# Designing a minibinder against a DUF2007 domain-containing protein

The target is a DUF2007 domain-containing protein from Betaproteobacteria.

Target sequence: MLTRIYAAQSCPEAEIVISLLRVDGLHPLDLERSPNVCLAGADLWYYVRIPTDEVEAARNILRSTGFERGLA

Starting binder: SDDLEAILRILSEYKASGKLNPKDRIEALRELSEEFGFDEEFVAEVEELLEKGEKDTKKFREIRRKALKKPGHSPIAALYLVAFLFALAAQ

The predicted pose of the binder on its target:
Amino acid sequence: MLTRIYAAQSCPEAEIVISLLRVDGLHPLDLERSPNVCLAGADLWYYVRIPTDEVEAARNILRSTGFERGLA
Amino acid sequence: SDDLEAILRILSEYKASGKLNPKDRIEALRELSEEFGFDEEFVAEVEELLEKGEKDTKKFREIRRKALKKPGHSPIAALYLVAFLFALAAQ
Repeated sequence: MLTRIYAAQSCPEAEIVISLLRVDGLHPLDLERSPNVCLAGADLWYYVRIPTDEVEAARNILRSTGFERGLA
Repeated sequence: SDDLEAILRILSEYKASGKLNPKDRIEALRELSEEFGFDEEFVAEVEELLEKGEKDTKKFREIRRKALKKPGHSPIAALYLVAFLFALAAQ
């Protein structure tokens, strides 16, 4: 089961978040295999999804590396 | 942070070119190392990983650990740099 962990404002931002989590051994979903794009008002969002049992570890990593703004 | 913004800018520039060939990856690495002050030994080790298309996350964690222990390196820049390098290697 997958959970949305982060909403990025650009594709490069989402790619960095995914790589950051993967280097630490977590398993976020690839953007290419799952369209994680959603229109919110006039903006496009790139959602990072991760197995639900990895959410707490992912939130801690993202908070400590300056990605708290987009945390879901 | 200024470090994250710099990394996102460089990644966006190489992604906008339509592809990331090996020469572009090494240029991105060298631009980052000049900006963040990484030494030549670190840069050479990372270039080897990029040329091989290394995908073992343990290798990238080891590189990160070495970068975090060197005096003069920003801890947060090392985290972003290694994430950026892994994204490039996964191409």

All structures and binding effects here are computational judgments of a predicted interface, not measurements.

## Around the target's V23 and I16

Problem, round 1. In binder helix 4, T57 rests on the target's V23, F60 grazes it, and R64 forms a salt bridge with target D24. F86, in helix 5, covers target S19, R22 and V23. What does T57Y/F60L/R64Y/F86Y do?

Solution. It is predicted to impair binding, so the starting design remains the current lead. No reliable bound arrangement emerges. Tyrosine cannot replace arginine's charge opposite D24, which may contribute, but the four mutations cannot be separated.

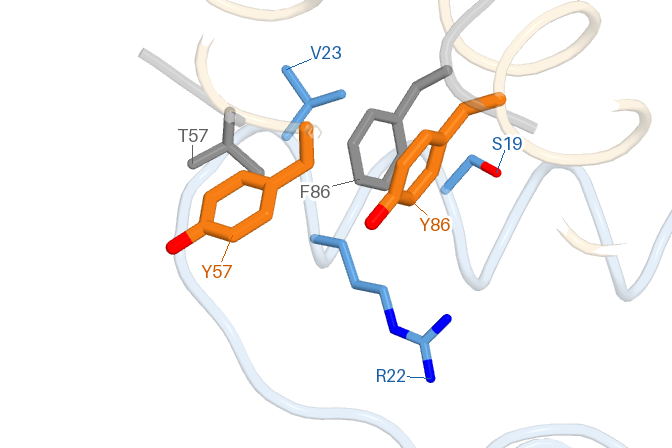
F86Y and T57Y near target S19, R22 and V23, with old side chains gray, new ones orange and target residues blue. These views use one predicted model apiece and draw its polar contacts as dashes; only those that persist from model to model count as bonds in the text.

Problem, round 2. In binder helix 1, L4 touches target F67, and L8 lies against target P12, E13 and I16. R61 leans on target V23 and hydrogen-bonds to its backbone, with F60 nearby. How does L4F/L8F/F60L/R61Q fare?

Solution. This variant is predicted to bind worse, and its placement is uncertain. Two added rings may crowd helix 1, or the shorter glutamine may miss the V23 backbone.

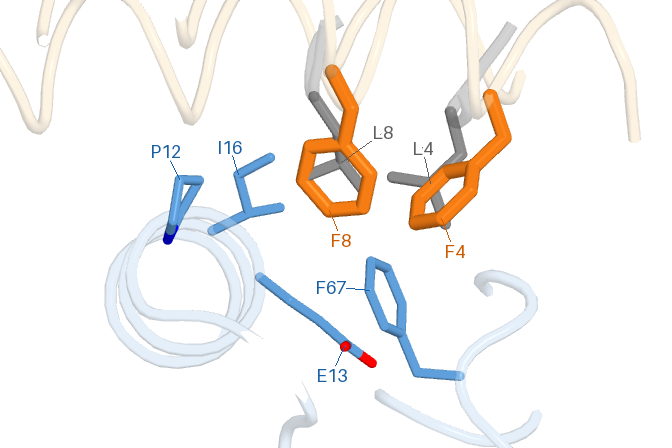
L8F and L4F beside target P12, E13, I16 and F67.

Problem, round 3. The binder's T57 sits on target V23. Three other binder residues only brush the target: S12 at P12, I76 at S64 and T65, and L79 at L20 and T65. What follows from S12A/T57L/I76Y/L79F?

Solution. Binding is predicted to be impaired, with no dependable model of the complex. Every replacement is larger, so crowding is plausible, though no single site can be blamed.

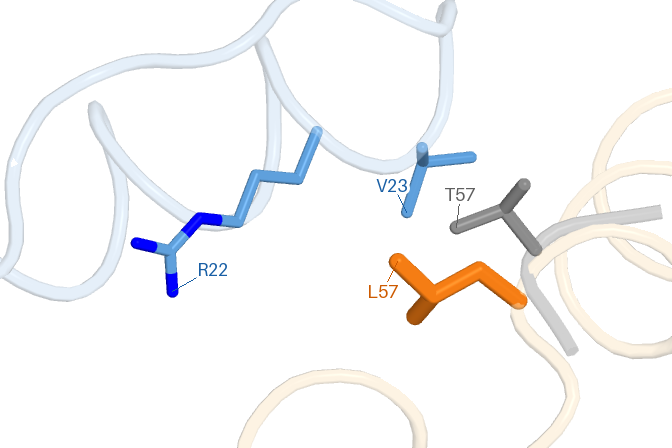
T57L, overlaid on the lead's pose, near target R22 and V23.

## The acidic patch and the T65 edge

Problem, round 4. Binder L4 contacts target F67, and L11 contacts target P12 and I16. Binder S12 and F60 skim target P12 and V23, respectively. What is the effect of L4R/L11Y/S12G/F60A?

Solution. The set is predicted to improve binding and becomes the current lead. R4 keeps F67 while adding a salt bridge to target E13 and a hydrogen bond to target Y6. Y11 keeps P12 and I16, and both touches and hydrogen-bonds to target E15. G12 and A60 remain marginal, and binder L8 and F86 shed some contacts. Pairing with the glutamates while still covering the hydrophobic surface probably helps, although no mutation is isolated.

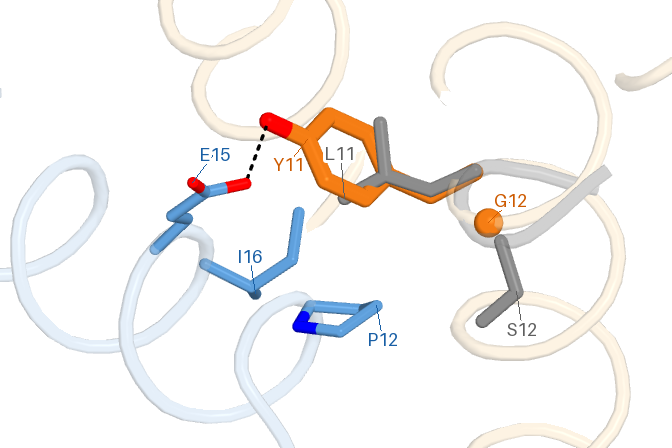
L11Y and S12G with target P12, E15 and I16.

Problem, round 5. I76, in binder helix 5, only just reaches target T65. Does I76V matter?

Solution. Predicted binding is essentially unchanged, and the lead keeps I76. Valine makes no lasting target contact, and binder F84 slips off target I16. The isoleucine apparently contributes little that shortening could remove.

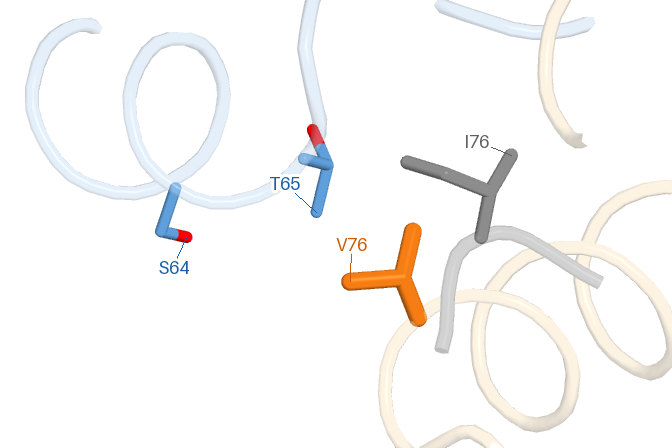
I76V next to target S64 and T65.

Problem, round 6. Binder R4 engages the target's Y6, E13 and F67. What happens with R4K?

Solution. The variant is predicted to bind about as well, so R4 stays. Lysine preserves the E13 salt bridge and the F67 contact, and trades the Y6 hydrogen bond for one to the backbone of target G66. Either long, positive side chain seems to suit this spot.

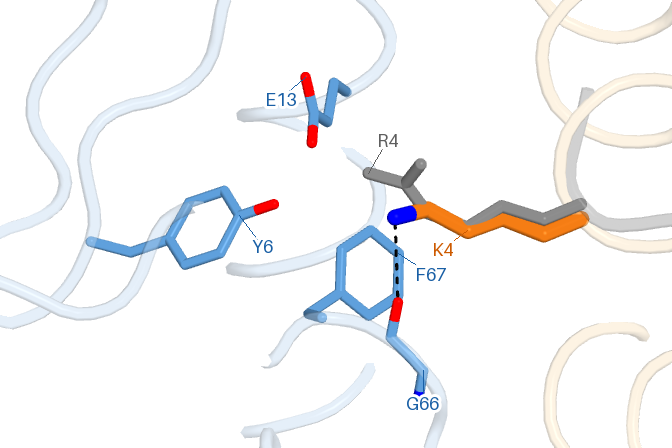
R4K among target Y6, E13, G66 and F67.

## Along the target helix from P12 to V23

Problem, round 7. Binder Y11 covers target P12, E15 and I16, while R61 and F86 meet target V23. A83 nestles against target S19 and L20, with a backbone hydrogen bond to S19. How does Y11H/R61K/A83L/F86D compare?

Solution. It is predicted to bind far worse, and no convincing pose is found. Leucine may not fit where alanine approaches so closely, and aspartate would put a charge beside the hydrophobic V23. Both explanations are tentative.

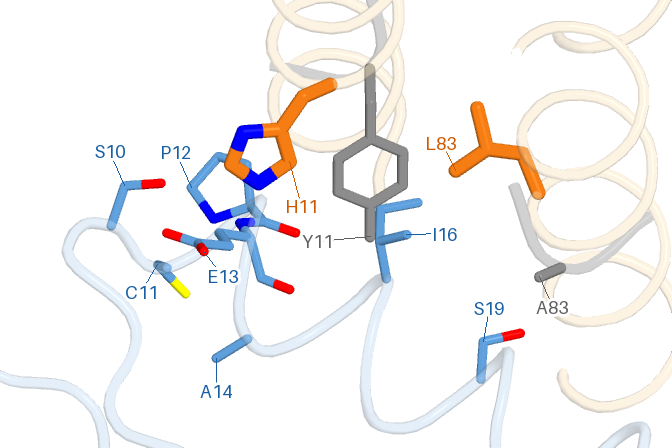
Y11H and A83L, overlaid on the lead's pose, near target P12, E13, I16 and S19.

Problem, round 8. Binder R4 pairs with target E13, and A83 lies on target S19 and L20. G12 lightly meets target P12, as A87 does target E15, I16 and S19. What comes of R4V/G12A/A83Y/A87I?

Solution. These mutations are predicted to impair binding severely, leaving the docking unresolved. Valine gives up the charge at position 4, and bulk at 83 and 87 could hold helix 5 away from the target.

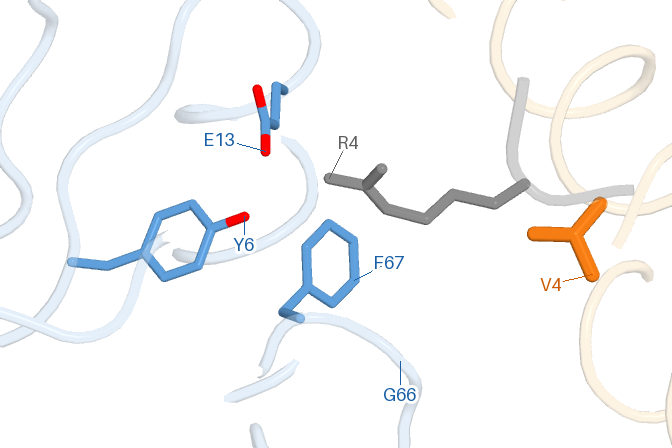
R4V, overlaid on the lead's pose, with target Y6, E13, G66 and F67.

Problem, round 9. Binder L8 touches target E13 and I16, K15 forms a salt bridge with target E15, and R61 bonds to the target's V23 backbone. Y80 lies against target L20, T65 and F67, hydrogen-bonding to the T65 backbone. What does L8F/K15N/R61M/Y80W do?

Solution. Much worse binding is predicted, without a trustworthy pose. Asparagine lacks the charge, methionine cannot donate a side-chain hydrogen bond, and tryptophan lacks the hydroxyl, so several polar links may fail together.

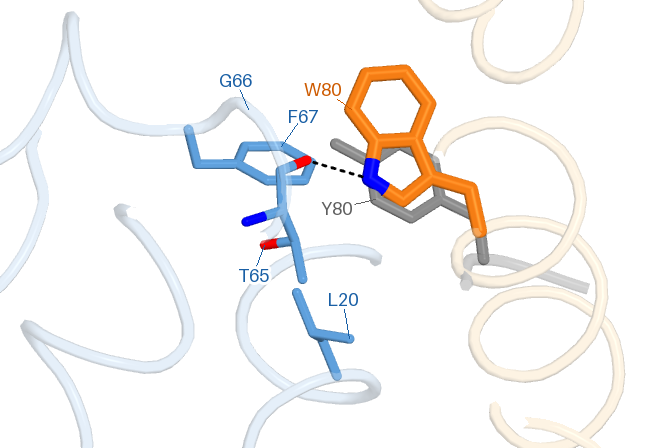
Y80W beside target L20, T65, G66 and F67.

Problem, round 10. Binder K15 pairs with target E15, and F86 contacts target V23. E31 and E48, in binder helices 2 and 3, have no regular target partner. What about K15R/E31I/E48K/F86Y?

Solution. The combination is predicted to bind much worse and cannot be placed with confidence. The contacts do not explain this, since both interface mutations are conservative. Replacing the two glutamates might disturb the binder itself.

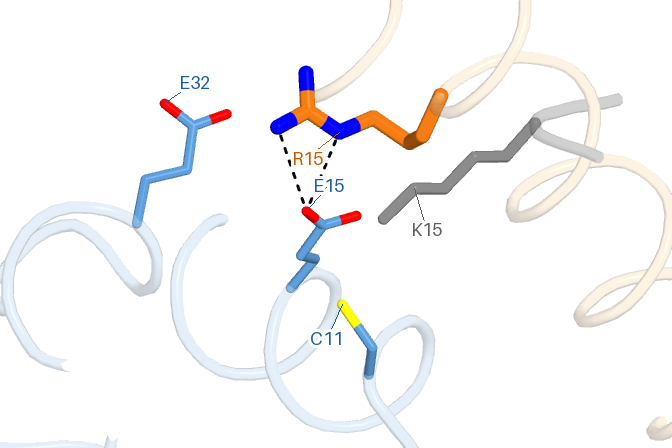
K15R near target C11, E15 and E32.

## Helix 5 and its neighbors

Problem, round 11. The current lead still has I76 at the fringe of target T65. How does I76M fare?

Solution. This mutation is predicted to improve binding and is carried forward. M76 settles against T65 and binder V82 gains target V23, while binder L79 and F84 lose their packing on T65 and I16. Methionine's longer, flexible chain probably reaches a surface that isoleucine and valine fall short of.

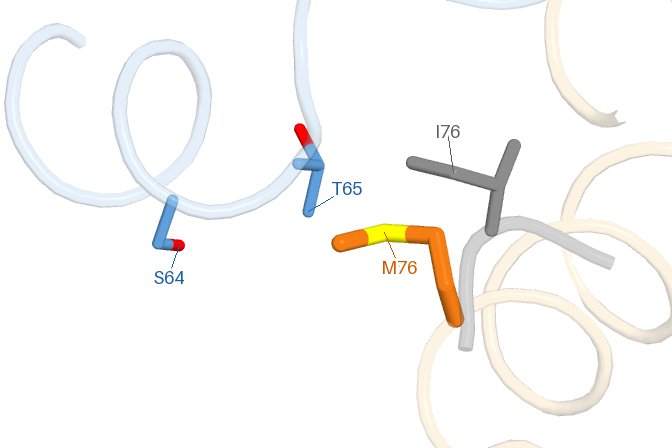
I76M next to target S64 and T65.

Problem, round 12. Binder L79 makes only glancing contact with target L20 and T65. What is the effect of L79S?

Solution. The variant is predicted to bind worse, so L79 stays. Serine grazes the same residues, and binder I7 and F86 even gain contacts with target I16 and R22. The contacts therefore offer no explanation. Leucine may support the binder's own packing or shield the interface from water.

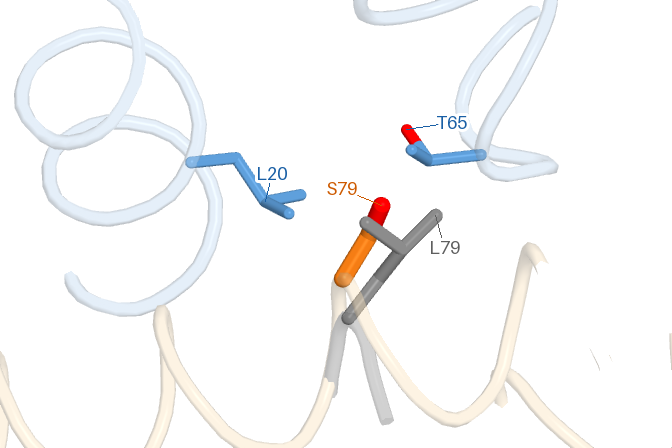
L79S with target L20 and T65.

Problem, round 13. Binder K15 forms a salt bridge with target E15, and F86 rests on target V23. L68 in helix 4 and P75 in helix 5 make no consistent target contact. What follows from K15R/L68I/P75R/F86Y?

Solution. The result is predicted to bind better and takes over as the current lead. R15 retains the salt bridge, Y86 only brushes target S19 and V23, and I68 and R75 stay off the target, so no new contact accounts for the gain. K15R and F86Y also appear in round 10, which casts suspicion on E31I or E48K there, although the two variants differ in other ways too.

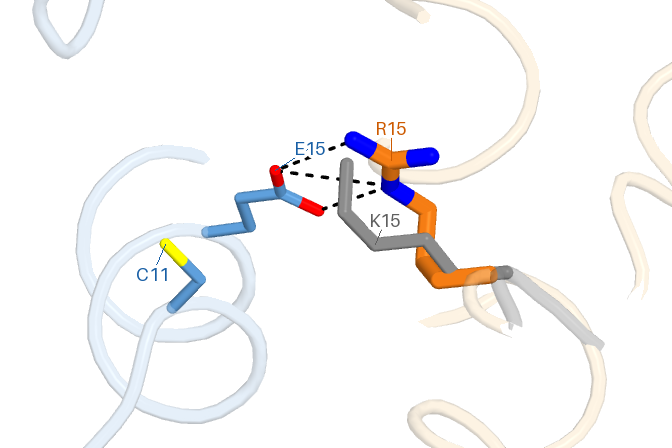
K15R near target C11 and E15.

## The target's D24, T65 and S19

Problem, round 14. Binder A60 now touches target V23, and R64 pairs with target D24. M76 and Y80 both contact target T65, with Y80 also reaching F67. How does A60K/R64E/M76Q/Y80H compare?

Solution. It is predicted to impair binding greatly, and no credible complex results. E64 would face the like charge of D24, and the other three mutations make packing sites more polar. Any of these could contribute.

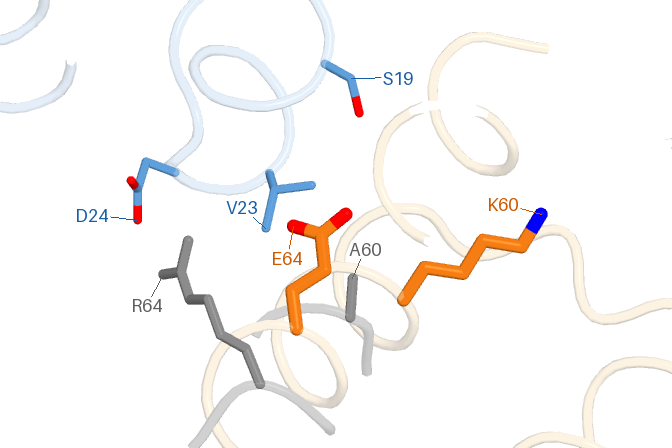
R64E and A60K, overlaid on the lead's pose, near target S19, V23 and D24.

Problem, round 15. Binder Y80 lies against target T65 and F67 and hydrogen-bonds to the T65 backbone. What happens with Y80L?

Solution. This single mutation is predicted to make binding far worse. Leucine merely skims target L20, T65 and F67, and the hydrogen bond disappears. Added contacts from binder L79, A83 and Y86 do not compensate. Tyrosine's reach, ring and hydroxyl likely work together, which also fits the losses in variants carrying tryptophan or histidine here.

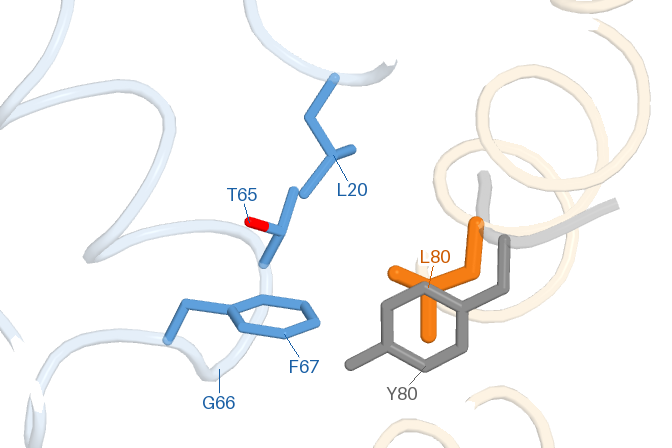
Y80L beside target L20, T65, G66 and F67.

Problem, round 16. Binder Y11 spans target P12, E15 and I16, M76 touches target T65, and A87 makes a backbone hydrogen bond to target S19. The terminal Q91 grazes target E15 and R33. What does Y11Q/M76K/A87G/Q91D do?

Solution. The variant is predicted to bind far worse, with no well-defined pose, and is set aside. Glutamine removes an aromatic cover, glycine may loosen helix 5, and aspartate could repel E15. Their separate effects are unknown.

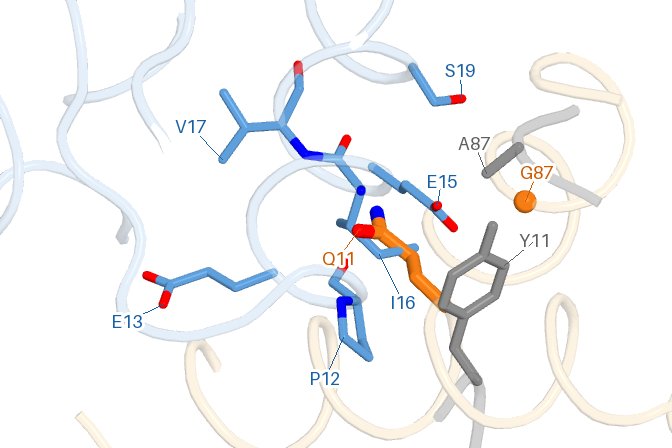
Y11Q and A87G, overlaid on the lead's pose, near target P12, E15, I16 and S19.

## What this target wants from a binder

The best design is the round 13 lead, carrying L4R/L11Y/S12G/K15R/F60A/L68I/P75R/I76M/F86Y. It is predicted to bind far better than the start, with a confidently modelled interface.

Final binder: SDDREAILRIYGEYRASGKLNPKDRIEALRELSEEFGFDEEFVAEVEELLEKGEKDTKKAREIRRKAIKKPGHSRMAALYLVAFLYALAAQ

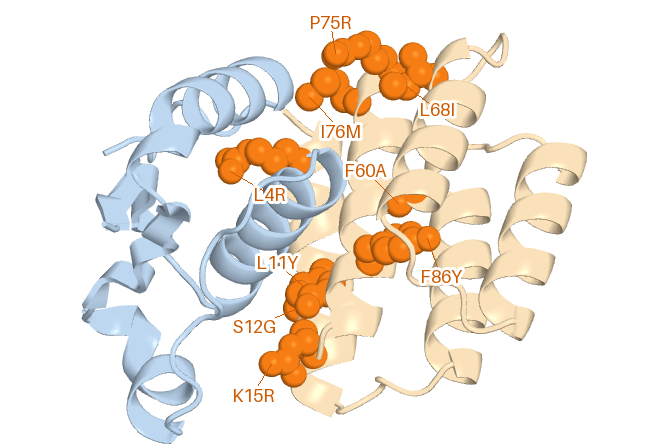
The final complex, with the target pale blue, the binder pale orange and side chains that differ from the start as orange spheres.

On helix 1, the predictions favor arginine or lysine at 4 for target E13 and F67, leucine at 8 over target I16, and tyrosine at 11 with a positive residue at 15 for target E15. On helix 4, they favor T57, A60 and R61 around target V23, with R64 opposite target D24. On helix 5, they favor small residues at 83 and 87 against target S19. Most of these preferences rest on grouped mutations.

Single mutations give firmer support to Y80 at target T65 and F67, M76 at T65, and L79 despite its light contact. The predictions argue against leucine at 80 and serine at 79 and, less directly, against bulk at 8, 83 or 87, negative charge facing the target's acidic residues, and giving up R61's hydrogen bond to the target backbone.